# Designing an antibody Fv against a bacterial DUF1844 protein

The target is a bacterial DUF1844 domain-containing protein: MAEAPPSTVSFTAFVLSLAQAAAVHFGDRPDSSTGQKTTDLDAARQMIDTLAMIDEKIRGNLIIQERQLIEQLLYELRMKYVEMTQR

The starting binder is an antibody Fv: VH: EVQLVESGGGLVRPGRSLRLSCTVSGFDFEFLWISWVRQAPGKGLEWISFIRNFLSDETKEYAASVKGRFTISRDDSKNIAYLQMNSLKTEDTAVYYCTRLIPGPGSGPNFYGMDVWGQGTTVTVSS VL: DIQMTQSPSSLSASVGDRVTITCRTSQDSDNYQAWYQQKPGKAPKLLIFDNKPYDTGVPSRFSGSGSGTVFTLTISSLQPEDFAAYYCQQNYGGIITFGQGTRLEIK

The site is mostly helical, spanning Thr12 to Ala23 and Ile64 to Glu83 of the target, with Asp28 and Arg29 in a loop. Binder residues carry H: for the heavy chain or L: for the light chain, and target residues have no prefix. Numbering runs sequentially along each chain.

Every complex described here is a computed model, and every binding outcome is a prediction rather than a measurement. Each variant is built on the best design so far, called the baseline, and compared with it.

## H:N53K and L:D55N

Is it true, as a colleague might think, that H:N53K with L:D55N binds more poorly than the baseline? Yes, predicted binding is far weaker.

In the baseline, H:Asn53 in CDR-H2 hydrogen-bonds to Glu76, and L:Asp55 in CDR-L2 rests against Ile64. The variant cannot be placed reliably on the target. Lysine complements glutamate in charge but may be too long for this spot, although either substitution could be responsible.

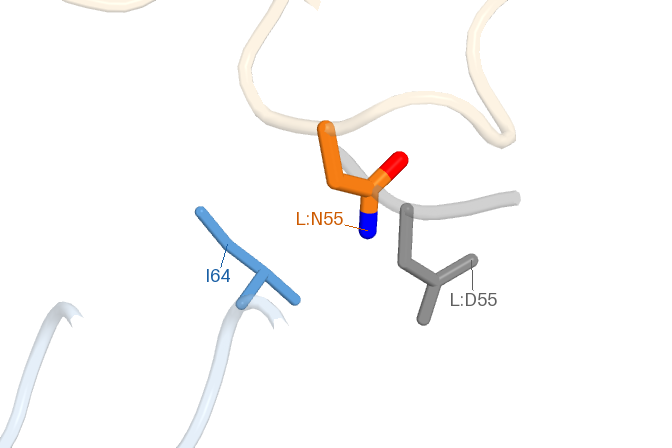
L:D55N near Ile64, with the old side chain in gray, the new one in orange and the target in blue. Dashes in these pictures mark polar contacts in a single prediction; the text goes by what most predictions agree on, which may be fewer bonds.

## H:R100L

Which better describes H:R100L, a stronger binder than the baseline or a weaker one? A much weaker one, by prediction.

H:Arg100 in CDR-H3 only grazes Gln68, yet with leucine there the model finds no convincing binding arrangement. So slight a contact does not explain the loss. Perhaps the arginine helps hold the loop in shape.

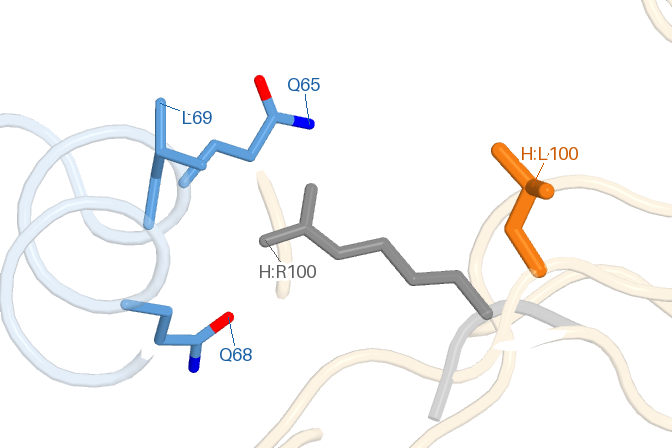
H:R100L with Gln65, Gln68 and Leu69 of the target.

## H:S56M

What is the expected effect of H:S56M? It is expected to enhance binding, and the variant becomes the baseline.

H:Ser56 in CDR-H2 has no lasting contact, whereas the longer methionine lies against Glu76. The binder also shifts: L:Tyr54 meets Gln65, H:Asp57 nears the like-charged Glu83, L:Asp55 stops packing against Ile64, and H:Phe31 loses its backbone hydrogen bond with Gln72. The gain may owe as much to this repositioning as to the methionine's own contact.

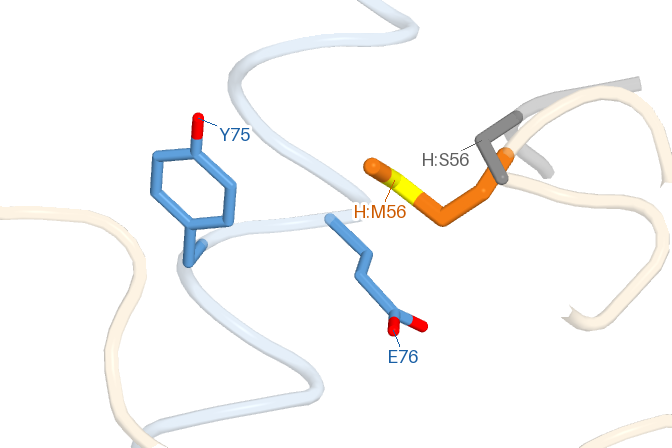
H:S56M beside Tyr75 and Glu76 of the target.

## H:P105V and H:F111L

Is the variant with H:P105V and H:F111L a weaker or stronger partner for the target? Much stronger, the model suggests, and both substitutions are carried forward.

Neither CDR-H3 position engages the target consistently beforehand. Now H:Val105 packs against Glu71, Gln72 and Tyr75, while H:Leu111 still has no regular partner. Added nonpolar packing along the helix is a plausible reason, but the substitutions arrive together, and either could also reshape the loop.

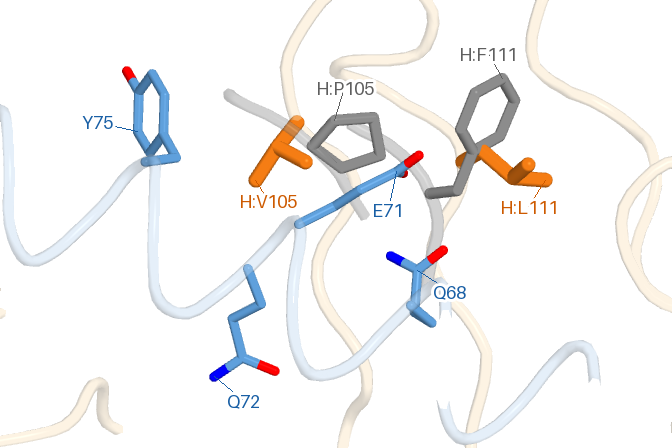
H:P105V and H:F111L with Gln68, Glu71, Gln72 and Tyr75 of the target.

## H:F27E and H:N53R

Would a colleague be right to expect poorer binding from H:F27E with H:N53R? Yes, it is predicted to be far poorer.

H:Phe27 in CDR-H1 covers the hydrophobic Leu16, and H:Asn53 hydrogen-bonds to Glu76. The variant yields no dependable complex. A charge beside a leucine and a bulky arginine in place of a compact asparagine could each be costly, and this pair cannot separate them.

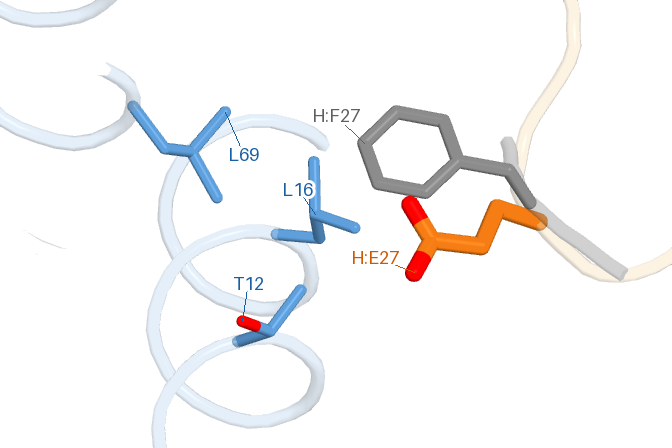
H:F27E, laid onto the earlier design's pose, with Thr12, Leu16 and Leu69 of the target.

## H:G113A

Is H:G113A better described as a stronger binder or a weaker one? Neither; it is predicted to bind equivalently, so the baseline stays.

Neither glycine nor alanine at this CDR-H3 position holds a contact with the target. Elsewhere, H:Leu55 loses its packing against Lys80. The loop seems to accept the extra methyl group without profiting from it.

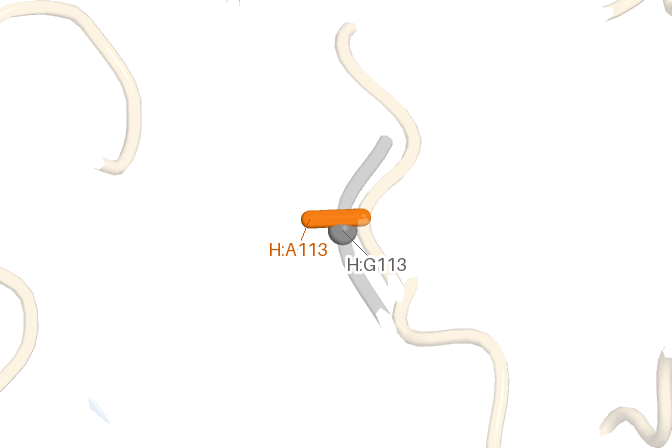
H:G113A, with no target residue close enough to be drawn.

## H:P103M

In short, what should H:P103M do to binding? It is expected to strengthen it, and the substitution joins the baseline.

H:Pro103 in CDR-H3 packs against Gln72 and makes a backbone hydrogen bond with Gln68. Methionine keeps both, adds a backbone hydrogen bond with Gln72 and reaches Tyr75. Unlike proline, it has a backbone NH to donate and a flexible side chain suited to an aromatic ring, which may together explain the gain. Meanwhile, H:Trp33 gains packing against Glu76, and H:Glu30 loses packing against Arg29.

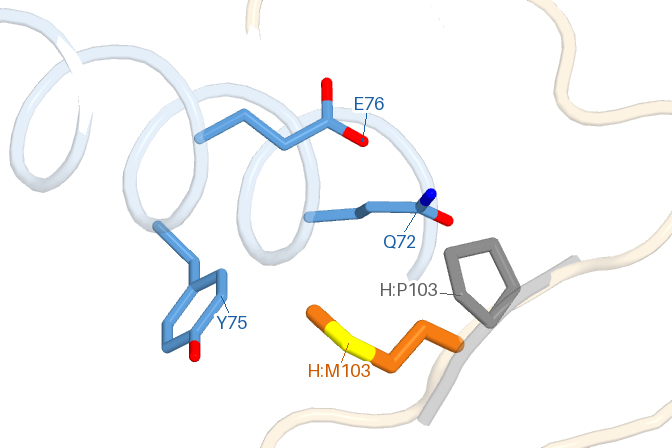
H:P103M with Gln72, Tyr75 and Glu76 of the target.

## H:L55Q

Does H:L55Q make a weaker or stronger partner? A far weaker one, it appears from the model.

H:Leu55 in CDR-H2 sits against Glu76 and Leu77. Glutamine merely brushes these and their neighbors, suggesting that a polar amide cannot replace a hydrophobic side chain here. Other contacts rearrange too, with H:Phe54 coming off Ala23 and H:Asp28 off Leu16.

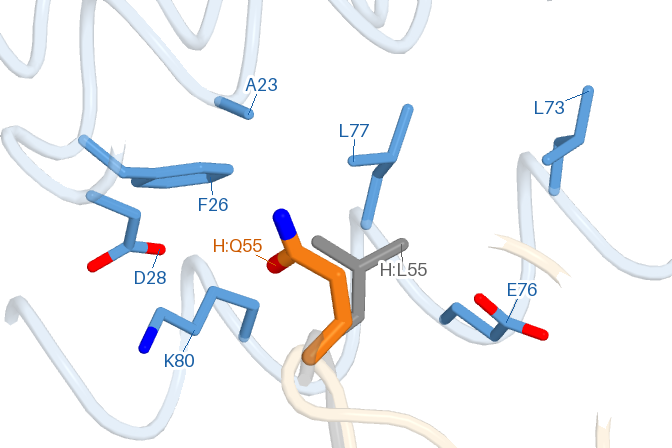
H:L55Q among Ala23, Phe26, Asp28, Leu73, Glu76, Leu77 and Lys80 of the target.

## H:M56S

Is it true that H:M56S, a return to serine, binds more poorly than the baseline? No, predicted binding is comparable, and the baseline keeps methionine.

Serine gives up the packing against Glu76, while H:Phe27 gains Thr12 and H:Phe31 loses Leu73. Methionine helped earlier but seems dispensable now, perhaps because CDR-H3 has since changed. A substitution's value can depend on the rest of the design.

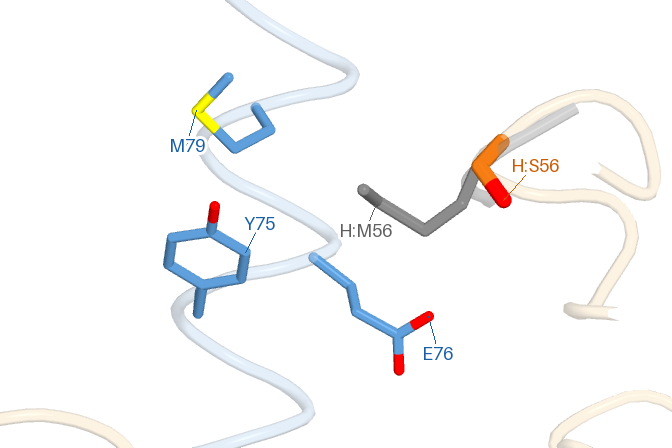
H:M56S near Tyr75, Glu76 and Met79 of the target.

## H:V105L

Which fits H:V105L, stronger or weaker? Neither; computed binding is about the same, and valine stays.

Both side chains pack against Glu71 and Tyr75 from CDR-H3. This patch apparently accepts either branched hydrophobic residue, and leucine's extra carbon finds no new partner.

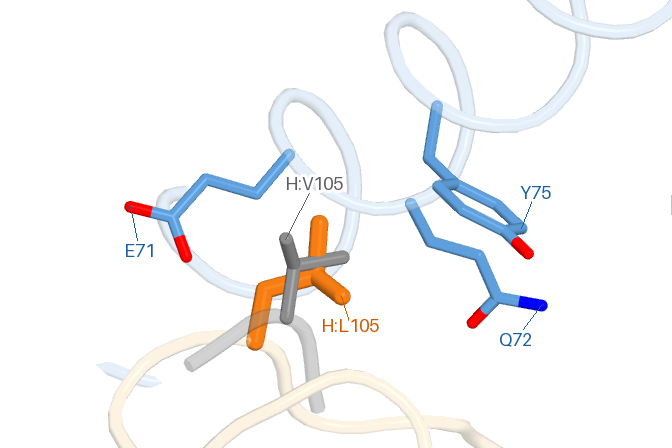
H:V105L with Glu71, Gln72 and Tyr75 of the target.

## H:D57E

What effect on binding is expected from H:D57E? Essentially none, so it is not carried forward.

H:Asp57 in CDR-H2 lies near the negative Glu83. The longer glutamate forms a salt bridge with Lys80 but remains close to Glu83. The lingering repulsion, or competition from water, may limit what the new bridge is worth.

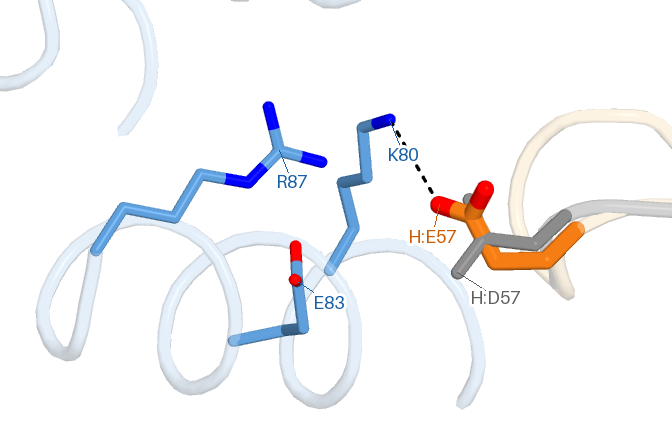
H:D57E near Lys80, Glu83 and Arg87 of the target.

## H:I102T

Is H:I102T a weaker or stronger partner for the target? Weaker, according to the prediction.

H:Ile102 in CDR-H3 leans on Gln68. Threonine trades that contact for a hydrogen bond to Gln72, and L:Phe49 comes against Gln68. The new bond apparently does not repay the lost packing, possibly because polar groups must give up water to pair.

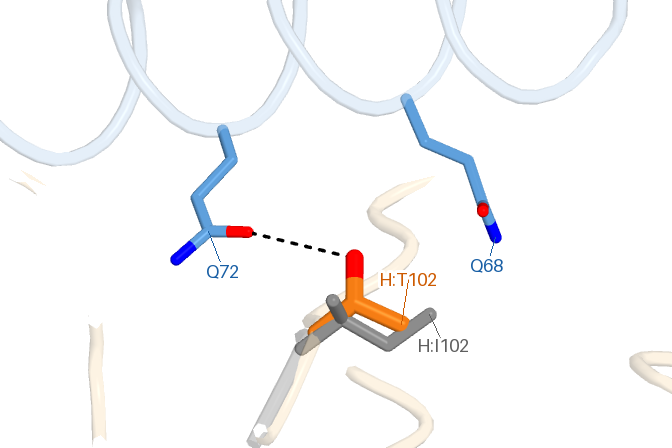
H:I102T with Gln68 and Gln72 of the target.

## H:I102V and H:M103E

Suppose a colleague expects poorer binding from H:I102V with H:M103E; does the model agree? Yes, predicted binding falls sharply.

The shorter H:Val102 loses the packing against Gln68 and only skims Gln72. H:Glu103 retains the backbone hydrogen bond with Gln72 but loses the one with Gln68, along with methionine's packing against Gln72 and Tyr75. It also brings negative charge toward an acidic stretch of helix. Both substitutions shed contacts, so neither can take the blame alone.

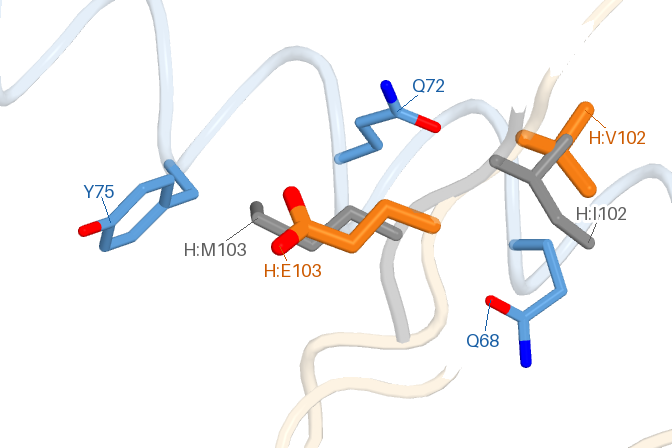
H:I102V and H:M103E with Gln68, Gln72 and Tyr75 of the target.

## H:F31W

Is H:F31W a stronger binder than the baseline, or a weaker one? Neither; modelled binding is equivalent, and phenylalanine stays.

Both rings at this CDR-H1 position nestle against Leu16, Ala19, Gln20 and Leu73. With tryptophan, H:Phe27 gains Thr12, while H:Asp28 loses its contact with Leu16 and its hydrogen bond to Gln20. The larger ring seems to fit without net benefit.

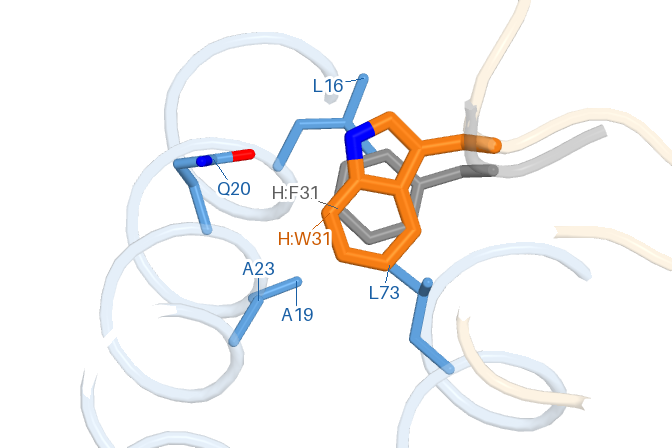
H:F31W among Leu16, Ala19, Gln20, Ala23 and Leu73 of the target.

## L:Y54T

Briefly, how is L:Y54T expected to affect binding? It is expected to have no real effect, and the baseline is unchanged.

L:Tyr54 in CDR-L2 rests on Gln65, whereas threonine keeps no stable contact. That this loss is tolerated suggests the tyrosine contributes little.

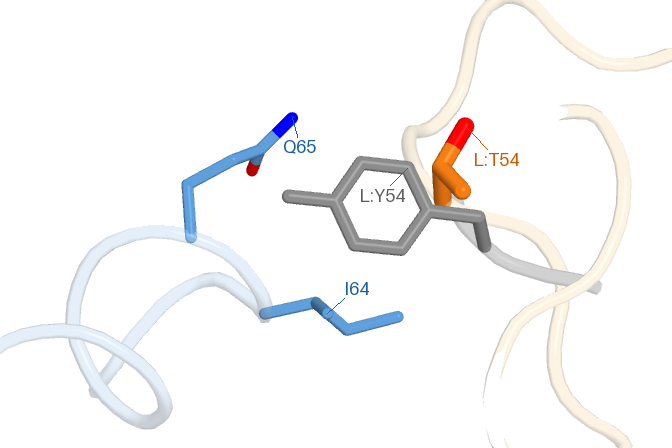
L:Y54T beside Ile64 and Gln65 of the target.

## H:N53Y and L:D55S

Do H:N53Y and L:D55S make a weaker or stronger partner? A much weaker one, the prediction indicates.

H:Tyr53 loses asparagine's hydrogen bond to Glu76 and finds no replacement. H:Trp33 also loses its hydrogen bond to Glu76, and H:Phe54 moves from Ala23 and Asp28 to Glu76 and Leu77. L:Asp55 and L:Ser55 both make only glancing contact. Disruption around Glu76 looks the likelier cause, though the heavy-chain substitution is not tested alone.

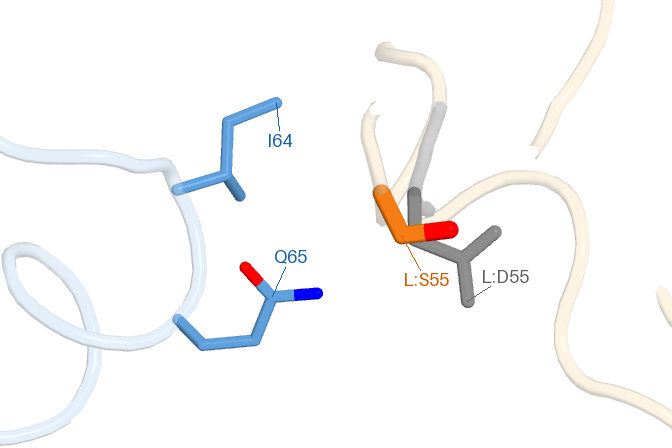
L:D55S near Ile64 and Gln65 of the target.

## H:P109N

Is it true that H:P109N binds more poorly than the baseline? No, predicted binding is comparable, and proline is retained.

Neither residue makes a persistent contact with the target. This part of CDR-H3 does not appear to need proline's rigidity.

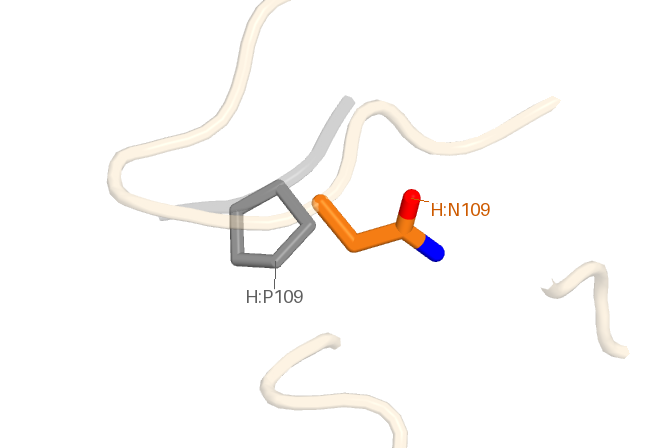
H:P109N, with no target residue near enough to be drawn.

## H:F54A and H:L55F

Which better describes H:F54A with H:L55F, stronger or weaker? Far weaker, as computed.

In CDR-H2, H:Phe54 packs against Ala23 and Asp28, while alanine only grazes Lys80. H:Phe55 keeps leucine's contacts with Glu76 and Leu77 and picks up Ala23, but H:Asp28 loses Leu16 and H:Phe31 loses Leu73. Moving the ring along by one position may leave a gap, crowd its neighbors, or both.

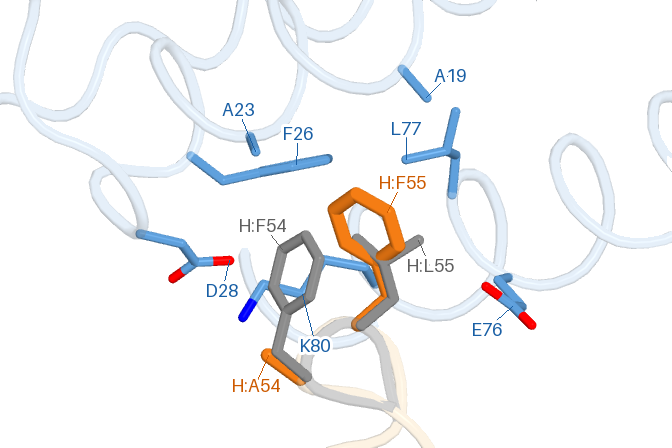
H:F54A and H:L55F among Ala19, Ala23, Phe26, Asp28, Glu76, Leu77 and Lys80 of the target.

## The resulting design

The best design carries H:S56M, H:P103M, H:P105V and H:F111L. It is predicted to bind far more strongly than the starting Fv, and its interface is modelled with confidence.

Its sequence is: VH: EVQLVESGGGLVRPGRSLRLSCTVSGFDFEFLWISWVRQAPGKGLEWISFIRNFLMDETKEYAASVKGRFTISRDDSKNIAYLQMNSLKTEDTAVYYCTRLIMGVGSGPNLYGMDVWGQGTTVTVSS VL: DIQMTQSPSSLSASVGDRVTITCRTSQDSDNYQAWYQQKPGKAPKLLIFDNKPYDTGVPSRFSGSGSGTVFTLTISSLQPEDFAAYYCQQNYGGIITFGQGTRLEIK

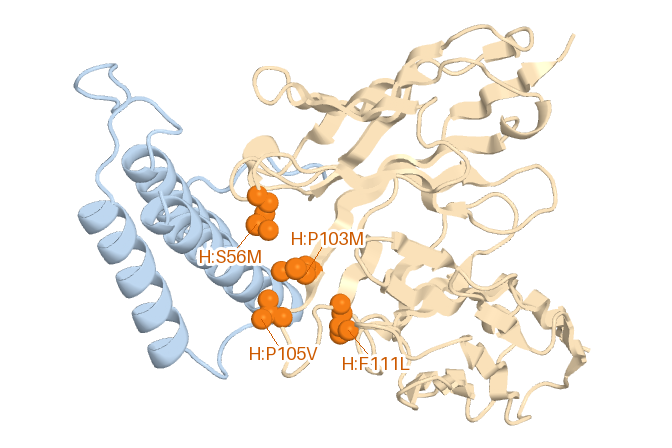
The whole final complex, with the target in pale blue, the binder in pale orange and the side chains that differ from the start as orange spheres.

## What this target wants from a binder

The predictions favor an interface carried by the heavy chain, with nonpolar side chains laid along the target's helices. In CDR-H3, that means H:Ile102 against Gln68, H:Met103 against Gln72 and Tyr75 with its backbone hydrogen bonds, and H:Val105 or H:Leu105 against Glu71 and Tyr75. Even polar target residues offer useful packing surface.

In CDR-H1, the favored designs cover Leu16 with the aromatic H:Phe27 and H:Phe31, and H:Trp31 serves about equally. Beside them, H:Asp28 pairs with Gln20 and H:Glu30 with Arg29. In CDR-H2, they keep the ring of H:Phe54 against Ala23 and Asp28, the hydrophobic H:Leu55 against Leu77, and the compact H:Asn53, which joins H:Trp33 in hydrogen-bonding to Glu76.

The predictions argue against polar replacements for H:Leu55 or H:Ile102, and against leucine in place of H:Arg100 despite its slight contact. Larger residues at H:Asn53, glutamate at H:Phe27 or H:Met103, and alanine at H:Phe54 also look risky, though each appears only alongside another substitution. The changes tried at H:Asp57, H:Pro109, H:Gly113 and L:Tyr54 leave predicted binding about the same, as does reverting H:Met56 once the CDR-H3 substitutions are in place.